The target is an MmcQ/YjbR family DNA-binding protein from Hyphomicrobiales, or possibly one domain of it: MMKSRRRPEVPKTVLARLRKACLALPETREEQAWTGTRWRIRKETFAHVLMIADGWPPAYARVAGTDGPACVLTFQSLGPRVDPETFSRAPYFRPLWRPDIVGRILDSDVDCADIAKLLTASYCLLAPKKLVEAVRAGQAADHKTRSQRKKRQ

The starting design is an 89-residue minibinder: NNPNEIRYLKVDLTSGGRDYSLALVRKGGELFLYLVEGKDVRVGYVVKVSEAEKAVAEFVAKIRREHPGIKVSEKTIKEMERNKKILLQ

Co-folded model of the target and the binder:
């Protein structure tokens, strides 16, 4: 029996969650990549989501360790250097074709807060310094507000 | 040193107004060759280091077959062969 030539799309709920996290970052552009969707700041891609299916794309299938179907996110990260134990294990994988790029297999129940932290960190590795400072200042303000609200009930 | 060490060399390539990198990566006993656009791998090829004599030629043939509009010059091929020699030492 011939395998289907139609490739599955990234689940709409996953895409919506990634879009929300990426577009919250200043001056982010969303683009259709050669497969899947990517988010860019200036000339740099800081996030790319795509499907692996029937072993395609083969380079992704090899490094992710699956023929799919699997939804994968790639992003810039220093995680393999600073926390190699976490980033060498599922759900993470390491693409070999660029330094400091990390992949993660996404489940349907992916934690949006975890993903947003990874995507913000990727953005901050690639974005102009003033934008990084603005993002980090906003993170500090949010953390302080949450602590004050919890303390007061 | 260790089997998880990754050695990475690249050659830049512009074709049809698009910028690519031709990455050669050694990890353990394997040599990986990638055509990369931005952070996207477009073509991949892997071979055992012990069987890597024709790896560049086979990879370039794969690029030409799969992406006939991407032109890989003889100068680029020579740079890839030089990088391969460095990684195989």
């Amino acid at each position: 029996m011939m395998k289907s030539r139609r490739r599955p799309e990234v689940p709409k709920t996953v895409l919506a969650r990634l879009r929300k996290a990426c577009l919250a970052l200043p001056e982010t552009r969303e683009e259709q990549a050669w497969t899947g969707t990517r988010w860019r700041i200036r000339k740099e891609t800081f996030a790319h989501v795509l499907m692996i299916a029937d072993g395609w794309p083969p380079a992704y299938a090899r490094v992710a360790g699956t023929d799919g179907p699997a939804c994968v996110l790639t992003f810039q990260s220093l995680g393999p250097r600073v926390d190699p134990e976490t980033f060498s294990r599922a759900p993470y994988f390491r693409p070999l074709w660029r330094p400091d790029i990390v992949g993660r297999i996404l489940d349907s129940d992916v934690d949006c807060a975890d993903i947003a932290k990874l995507l913000t960190a990727s953005y901050c590795l690639l974005a102009p310094k003033k934008l990084v400072e603005a993002v980090r200042a906003g993170q500090a303000a949010d953390h302080k507000t949450r602590s004050q609200r919890k303390k007061r009930q | 040193n260790n089997p998880n060490e990754i050695r990475y060399l690249k050659v830049d390539l512009t074709s049809g107004g698009r910028d690519y990198s031709l990455a050669l990566v050694r990890k353990g006993g394997e040599l990986f060759l990638y055509l990369v656009e931005g952070k996207d791998v477009r073509v991949g090829y892997v071979v055992k280091v012990s069987e890597a004599e024709k790896a560049v030629a086979e990879f370039v043939a794969k690029i030409r077959r799969e992406h006939p509009g991407i032109k890989v010059s003889e100068k680029t091929i020579k740079e890839m062969e030089r990088n391969k020699k460095i990684l195989l030492q």

The binder meets the target mainly through four strands and their loops. Its hydrophobic side chains gather around the target's Leu96, Trp97, Arg98 and Pro99, while its third and fourth strands reach Arg62 on a target helix. Binder residues 38 to 41 extend toward the target's Trp34, Arg38, Thr45 and Tyr60.

Every structure and binding outcome here is computed, not measured. Each candidate is built on the best design so far, called the baseline, and compared with it.

## Candidate 1: Y8W

Tyr8, on the binder's first strand, rests against the target's Pro99. Against the baseline, Y8W is predicted to bind more weakly, so Tyr8 stays. The tryptophan keeps Pro99 and also touches Arg98. The contacts don't explain the loss, but they show that touching more of the target is no guarantee of improvement.

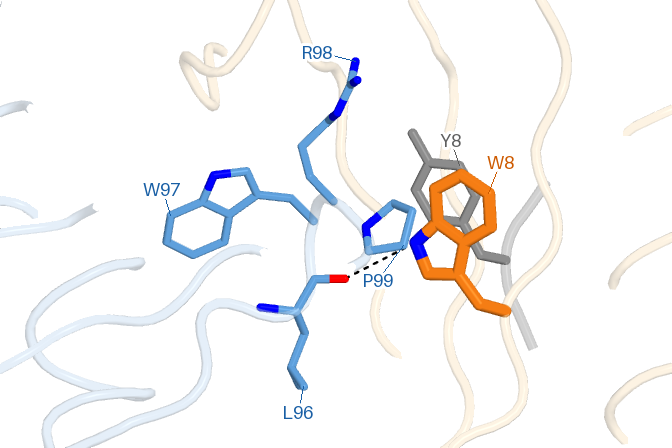
Y8W beside Leu96, Trp97, Arg98 and Pro99, with the old side chain in gray, the new one in orange and target residues in blue. Here and below, any dashes link polar atoms that lie close in one sampled model; the text goes by what most predictions agree on, which may be fewer bonds.

## Candidate 2: V46K

Val46, on the binder's fourth strand, leans on the target's Arg62. If V46K is built in, the target is expected to find the binder a far looser partner. No reliable bound structure emerges, and the swap is dropped. A positive lysine beside a positive arginine is a plausible cause.

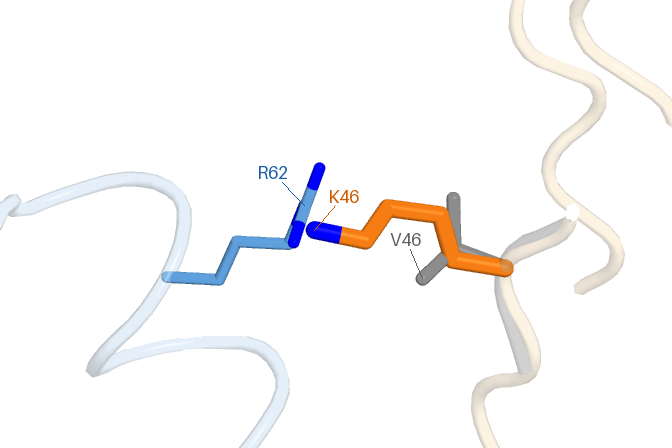
V46K near the target's Arg62, laid onto the baseline's pose.

## Candidate 3: F32W

Phe32, on the binder's third strand, touches both Arg62 and Leu96 of the target. The F32W variant's predicted binding falls far short of the baseline's, and Phe32 is kept. Tryptophan reaches the same partners, and the binder's Lys27 now meets Leu96 too. Nothing in these contacts accounts for the drop, though the larger ring may fit awkwardly.

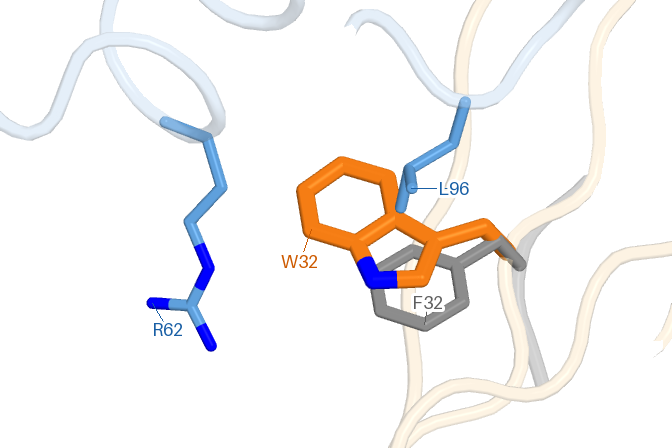
F32W with the target's Arg62 and Leu96.

## Candidate 4: D40K and R42M

Both swaps fall on the binder's fourth strand. Asp40 lies against the target's Trp34, hydrogen-bonds to it and forms a salt bridge with Arg38, while Arg42 only grazes Trp34.

Together, D40K and R42M are a large predicted loss for binding, and neither is kept. The complex cannot be modelled with confidence. Putting a positive charge next to the target's Arg38 looks costly, but this pair cannot separate the two effects.

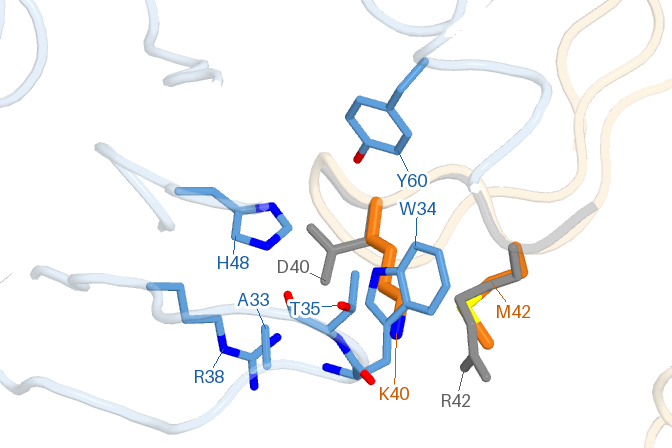
D40K and R42M laid onto the baseline's pose, with the target's Ala33, Trp34, Thr35, Arg38, His48 and Tyr60.

## Candidate 5: D40I

Here the binder's Asp40, partner to the target's Trp34 and Arg38, changes alone. For variant D40I, predicted affinity drops steeply, and the baseline stands. There is no trustworthy pose to inspect. Isoleucine is branched and nonpolar, so it probably cannot stand in for the polar interactions of aspartate.

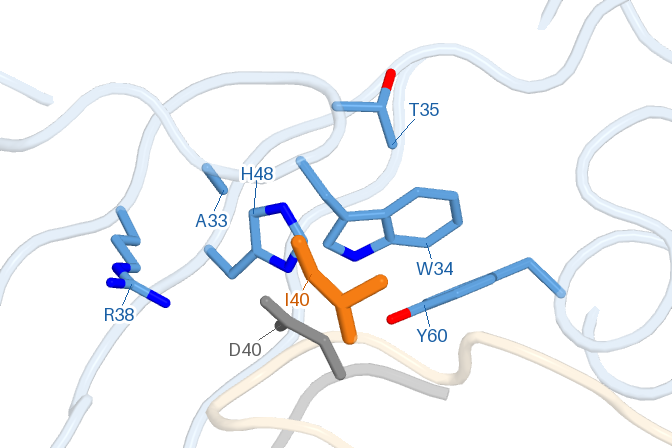
D40I laid onto the baseline's pose, among the target's Ala33, Trp34, Thr35, Arg38, His48 and Tyr60.

## Candidate 6: R42K

The binder's Arg42 just brushes the target's Trp34. Compared with the baseline, R42K is predicted to bind more strongly, and it becomes the new baseline.

The lysine has no consistent target contact. Elsewhere, the binder's Lys27 comes to rest on Leu96, and its Val41 loses touch with Tyr60. These shifts offer no clear explanation, although shedding arginine's bulky tip may let neighboring residues settle.

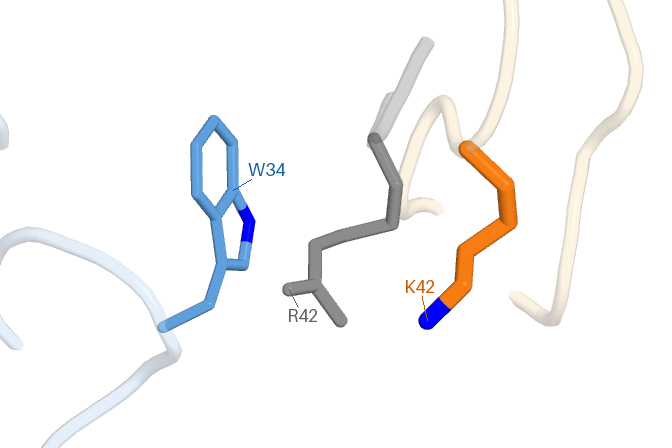
R42K beside the target's Trp34.

## Candidate 7: D40S

In this baseline, the binder's Asp40 sits against the target's Trp34 and pairs with Arg38. With D40S in place, the binder is predicted to hold the target much more loosely, so the swap is discarded. The models give no dependable placement. Serine is small and polar, but it seems to lack the reach or charge this position needs.

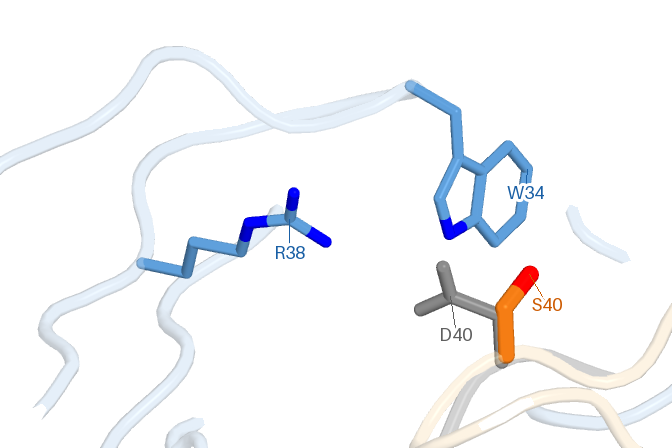
D40S laid onto the baseline's pose, near the target's Trp34 and Arg38.

## Candidate 8: E30P

Glu30, on the binder's third strand, forms a salt bridge with the target's Arg62. In predicted binding, the E30P variant badly underperforms the baseline and is set aside. Its position on the target is uncertain. Proline removes the negative charge and also a backbone hydrogen-bond donor, so the lost bridge, a distorted strand or both could be responsible.

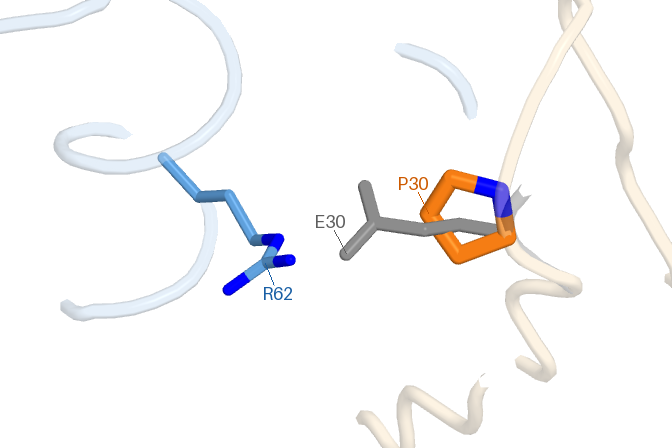
E30P laid onto the baseline's pose, next to the target's Arg62.

## Candidate 9: Y8R

The binder's Tyr8 still lies against the target's Pro99. Y8R is a large computed loss for binding, and tyrosine remains.

The arginine hydrogen-bonds to the backbone of the target's Leu96, but the Pro99 contact disappears and the binder's Ile6 comes off Leu96. A hydrogen bond apparently does not repay that lost packing. Since tryptophan also fared worse, the position may favor a ring of tyrosine's size and shape.

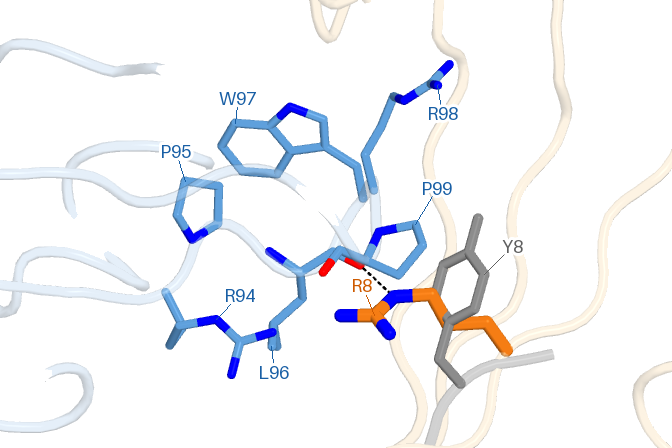
Y8R alongside the target's Arg94, Pro95, Leu96, Trp97, Arg98 and Pro99.

## Candidate 10: V25D

Val25, on the binder's second strand, is part of the hydrophobic cluster around the target's Leu96. Variant V25D brings a sharp fall in predicted affinity and goes no further. No convincing complex forms in the models. Aspartate is costly to bury away from water and is a poor strand former, either of which could matter here.

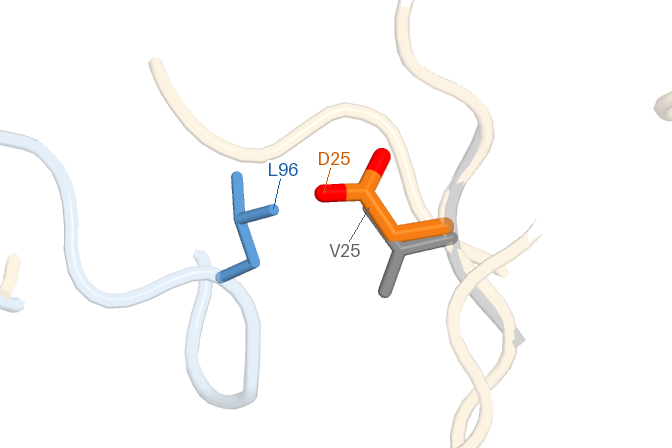
V25D laid onto the baseline's pose, facing the target's Leu96.

## Candidate 11: V41L

Val41, on the binder's fourth strand, nestles against the target's Ala59 and Trp97. Relative to the baseline, V41L is predicted to be far weaker, so valine stays.

Leucine keeps Trp97 but loses Ala59. The binder's Lys39 also gives up its hydrogen bonds to the Thr45 backbone and to Trp97, and its Lys27 leaves Leu96. The longer side chain probably nudges the neighboring loop out of place.

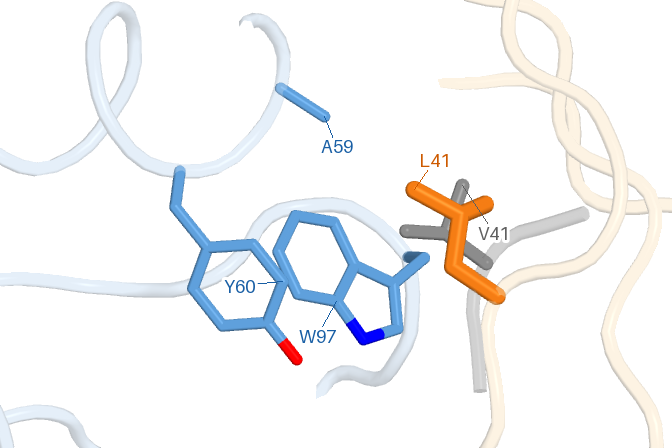
V41L with the target's Ala59, Tyr60 and Trp97.

## Candidate 12: D40E

This swap lengthens the binder's Asp40, which contacts the target's Trp34 and Arg38, by one carbon. Given D40E, the target is expected to find a much looser partner, and the baseline is unchanged. No credible pose results even though the charge is preserved. That suggests aspartate's length and geometry matter, and that negative charge alone is insufficient.

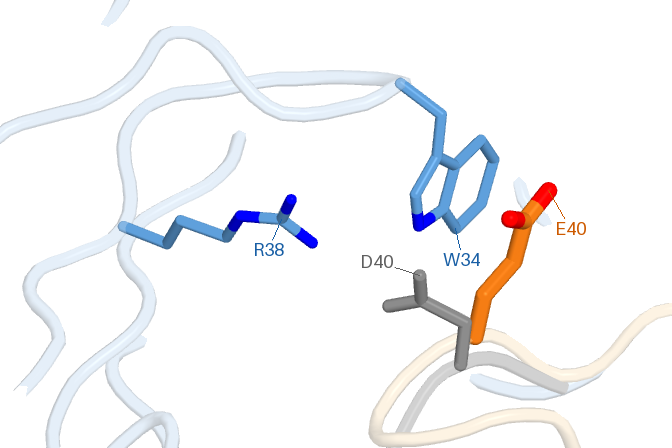
D40E laid onto the baseline's pose, beside the target's Trp34 and Arg38.

## Candidate 13: I6L and D40E

Ile6, in a binder loop, touches the target's Arg94 and Leu96, while the binder's Asp40 engages Trp34 and Arg38. The double variant's modelled binding trails the baseline's by a wide margin, and both swaps are left behind. Its docking is again unresolved. D40E alone behaved this way, so we learn only that I6L does not rescue it.

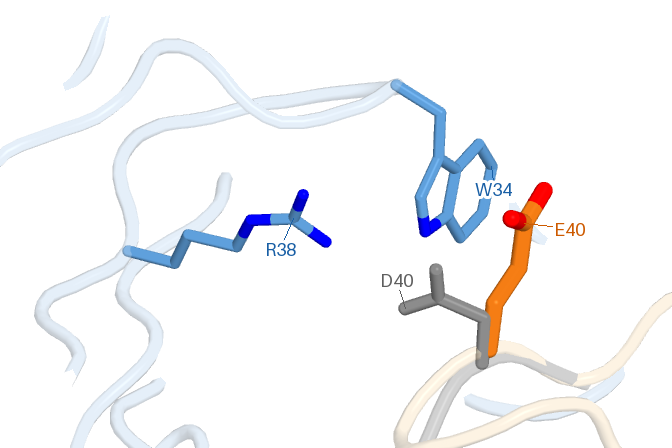
The D40E swap of this pair, laid onto the baseline's pose near the target's Trp34 and Arg38.

## Candidate 14: K39M

Lys39 sits in the loop between the binder's third and fourth strands. It forms a salt bridge with the target's Glu44, touches Thr45 and Ile101, and hydrogen-bonds to the Thr45 backbone and, through its own backbone, to Trp97. It also lies near the positively charged Arg98.

K39M is a predicted gain for binding and becomes the baseline.

Methionine settles into a target pocket lined by Thr45, Phe46, Ala47, His48, Thr74, Phe75, Gln76, Arg98 and Ile101, with its backbone bonding to Tyr60 as well as Trp97. A flexible, uncharged side chain can probably bury itself where lysine cannot, and it avoids repelling Arg98.

Elsewhere, the binder's Tyr8 reaches Arg98, its Lys27 leaves Leu96, and its Arg18 approaches the like-charged Arg38. Its Asp40 picks up Ala33 but loses the Arg38 salt bridge, so that bridge appears dispensable here.

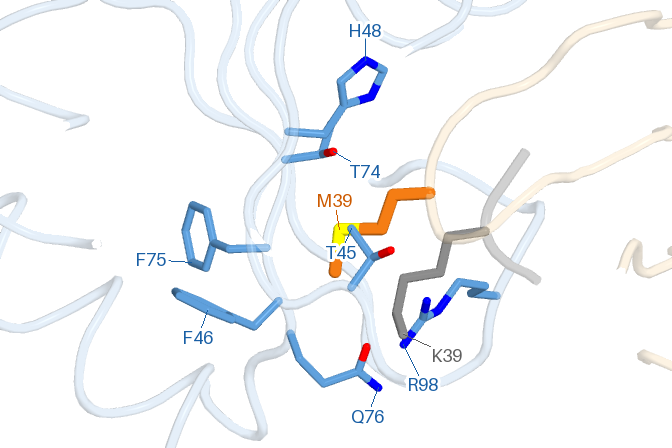
K39M among the target's Thr45, Phe46, His48, Thr74, Phe75, Gln76 and Arg98.

## Candidate 15: K42L and G44M

On the binder's fourth strand, Lys42 now rests on the target's Trp34, and Gly44 has no lasting target contact. With K42L and G44M together, predicted affinity rises, and the pair is carried forward.

Leucine keeps the Trp34 contact, while methionine reaches the target's Pro58 and Ala59. The binder's Glu37 gains a hydrogen bond to Trp34, its Lys27 returns to Leu96, and its Val46 parts from Arg62. Added nonpolar packing is a likely reason for the gain, but neither swap can be credited alone.

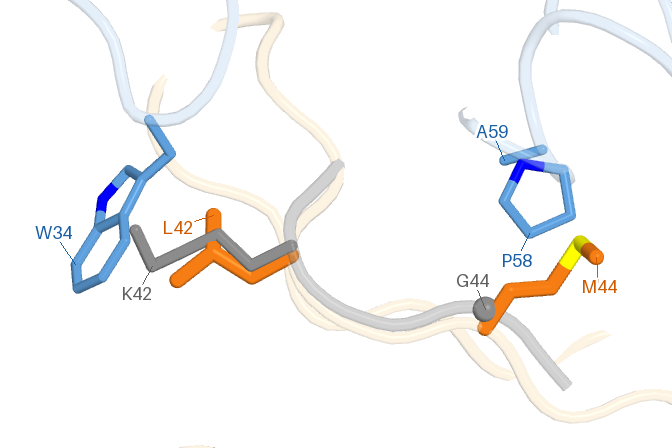
K42L and G44M with the target's Trp34, Pro58 and Ala59.

## Candidate 16: K27Y

Lys27, on the binder's second strand, lies against the target's Leu96. Set against the baseline, K27Y is predicted to bind about equally well, so the baseline is retained. Tyrosine makes the same contact, suggesting that a ring and lysine's hydrocarbon stem serve similarly here.

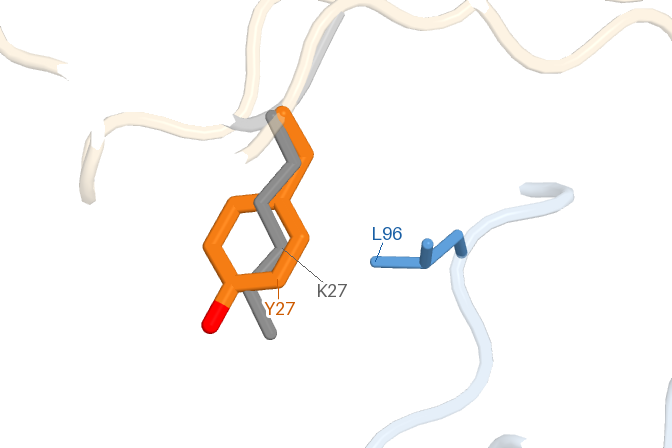
K27Y beside the target's Leu96.

## The final design

The best design overall is candidate 15: NNPNEIRYLKVDLTSGGRDYSLALVRKGGELFLYLVEGMDVLVMYVVKVSEAEKAVAEFVAKIRREHPGIKVSEKTIKEMERNKKILLQ

It differs from the start by K39M, R42L (by way of lysine) and G44M. Its predicted binding is far better than the starting design's, and its interface is modelled with confidence.

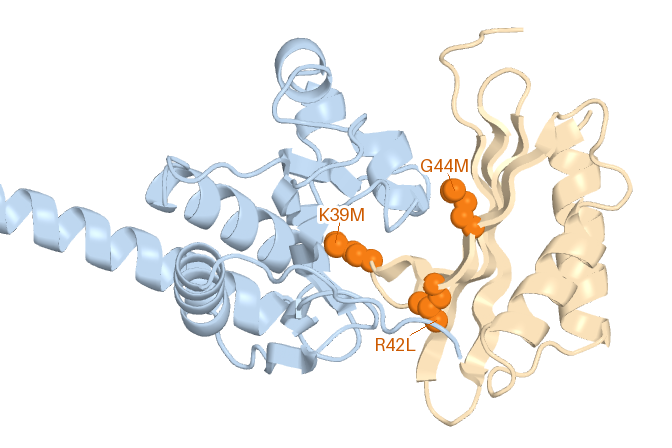
The final complex, with the target in pale blue, the binder in pale orange and side chains that differ from the start as orange spheres.

## What this target wants

The predictions favor a flexible nonpolar side chain, methionine, at binder position 39, filling the target pocket around Phe46, Phe75 and Ile101. Next to it they favor Asp40, which in the final model hydrogen-bonds to the backbone of the target's Trp34 and Thr35, and a compact Val41 against Ala59, Tyr60 and Trp97. The binder's Leu42 and Met44, favored as a pair, extend nonpolar contact over Trp34, Pro58 and Ala59.

Around the target's Leu96 to Pro99, the models favor keeping the binder's cluster of Ile6, Tyr8, Val25, Phe32, Tyr34 and Val36, though not every member was probed individually. Binder position 27 accepts lysine or tyrosine, and Glu30 supplies a negative partner for the target's Arg62.

The predictions argue against larger side chains at binder positions 8, 32 and 41, charge at 8 or 25, proline at 30 and lysine at 46. They also disfavor every replacement tried for Asp40, even glutamate.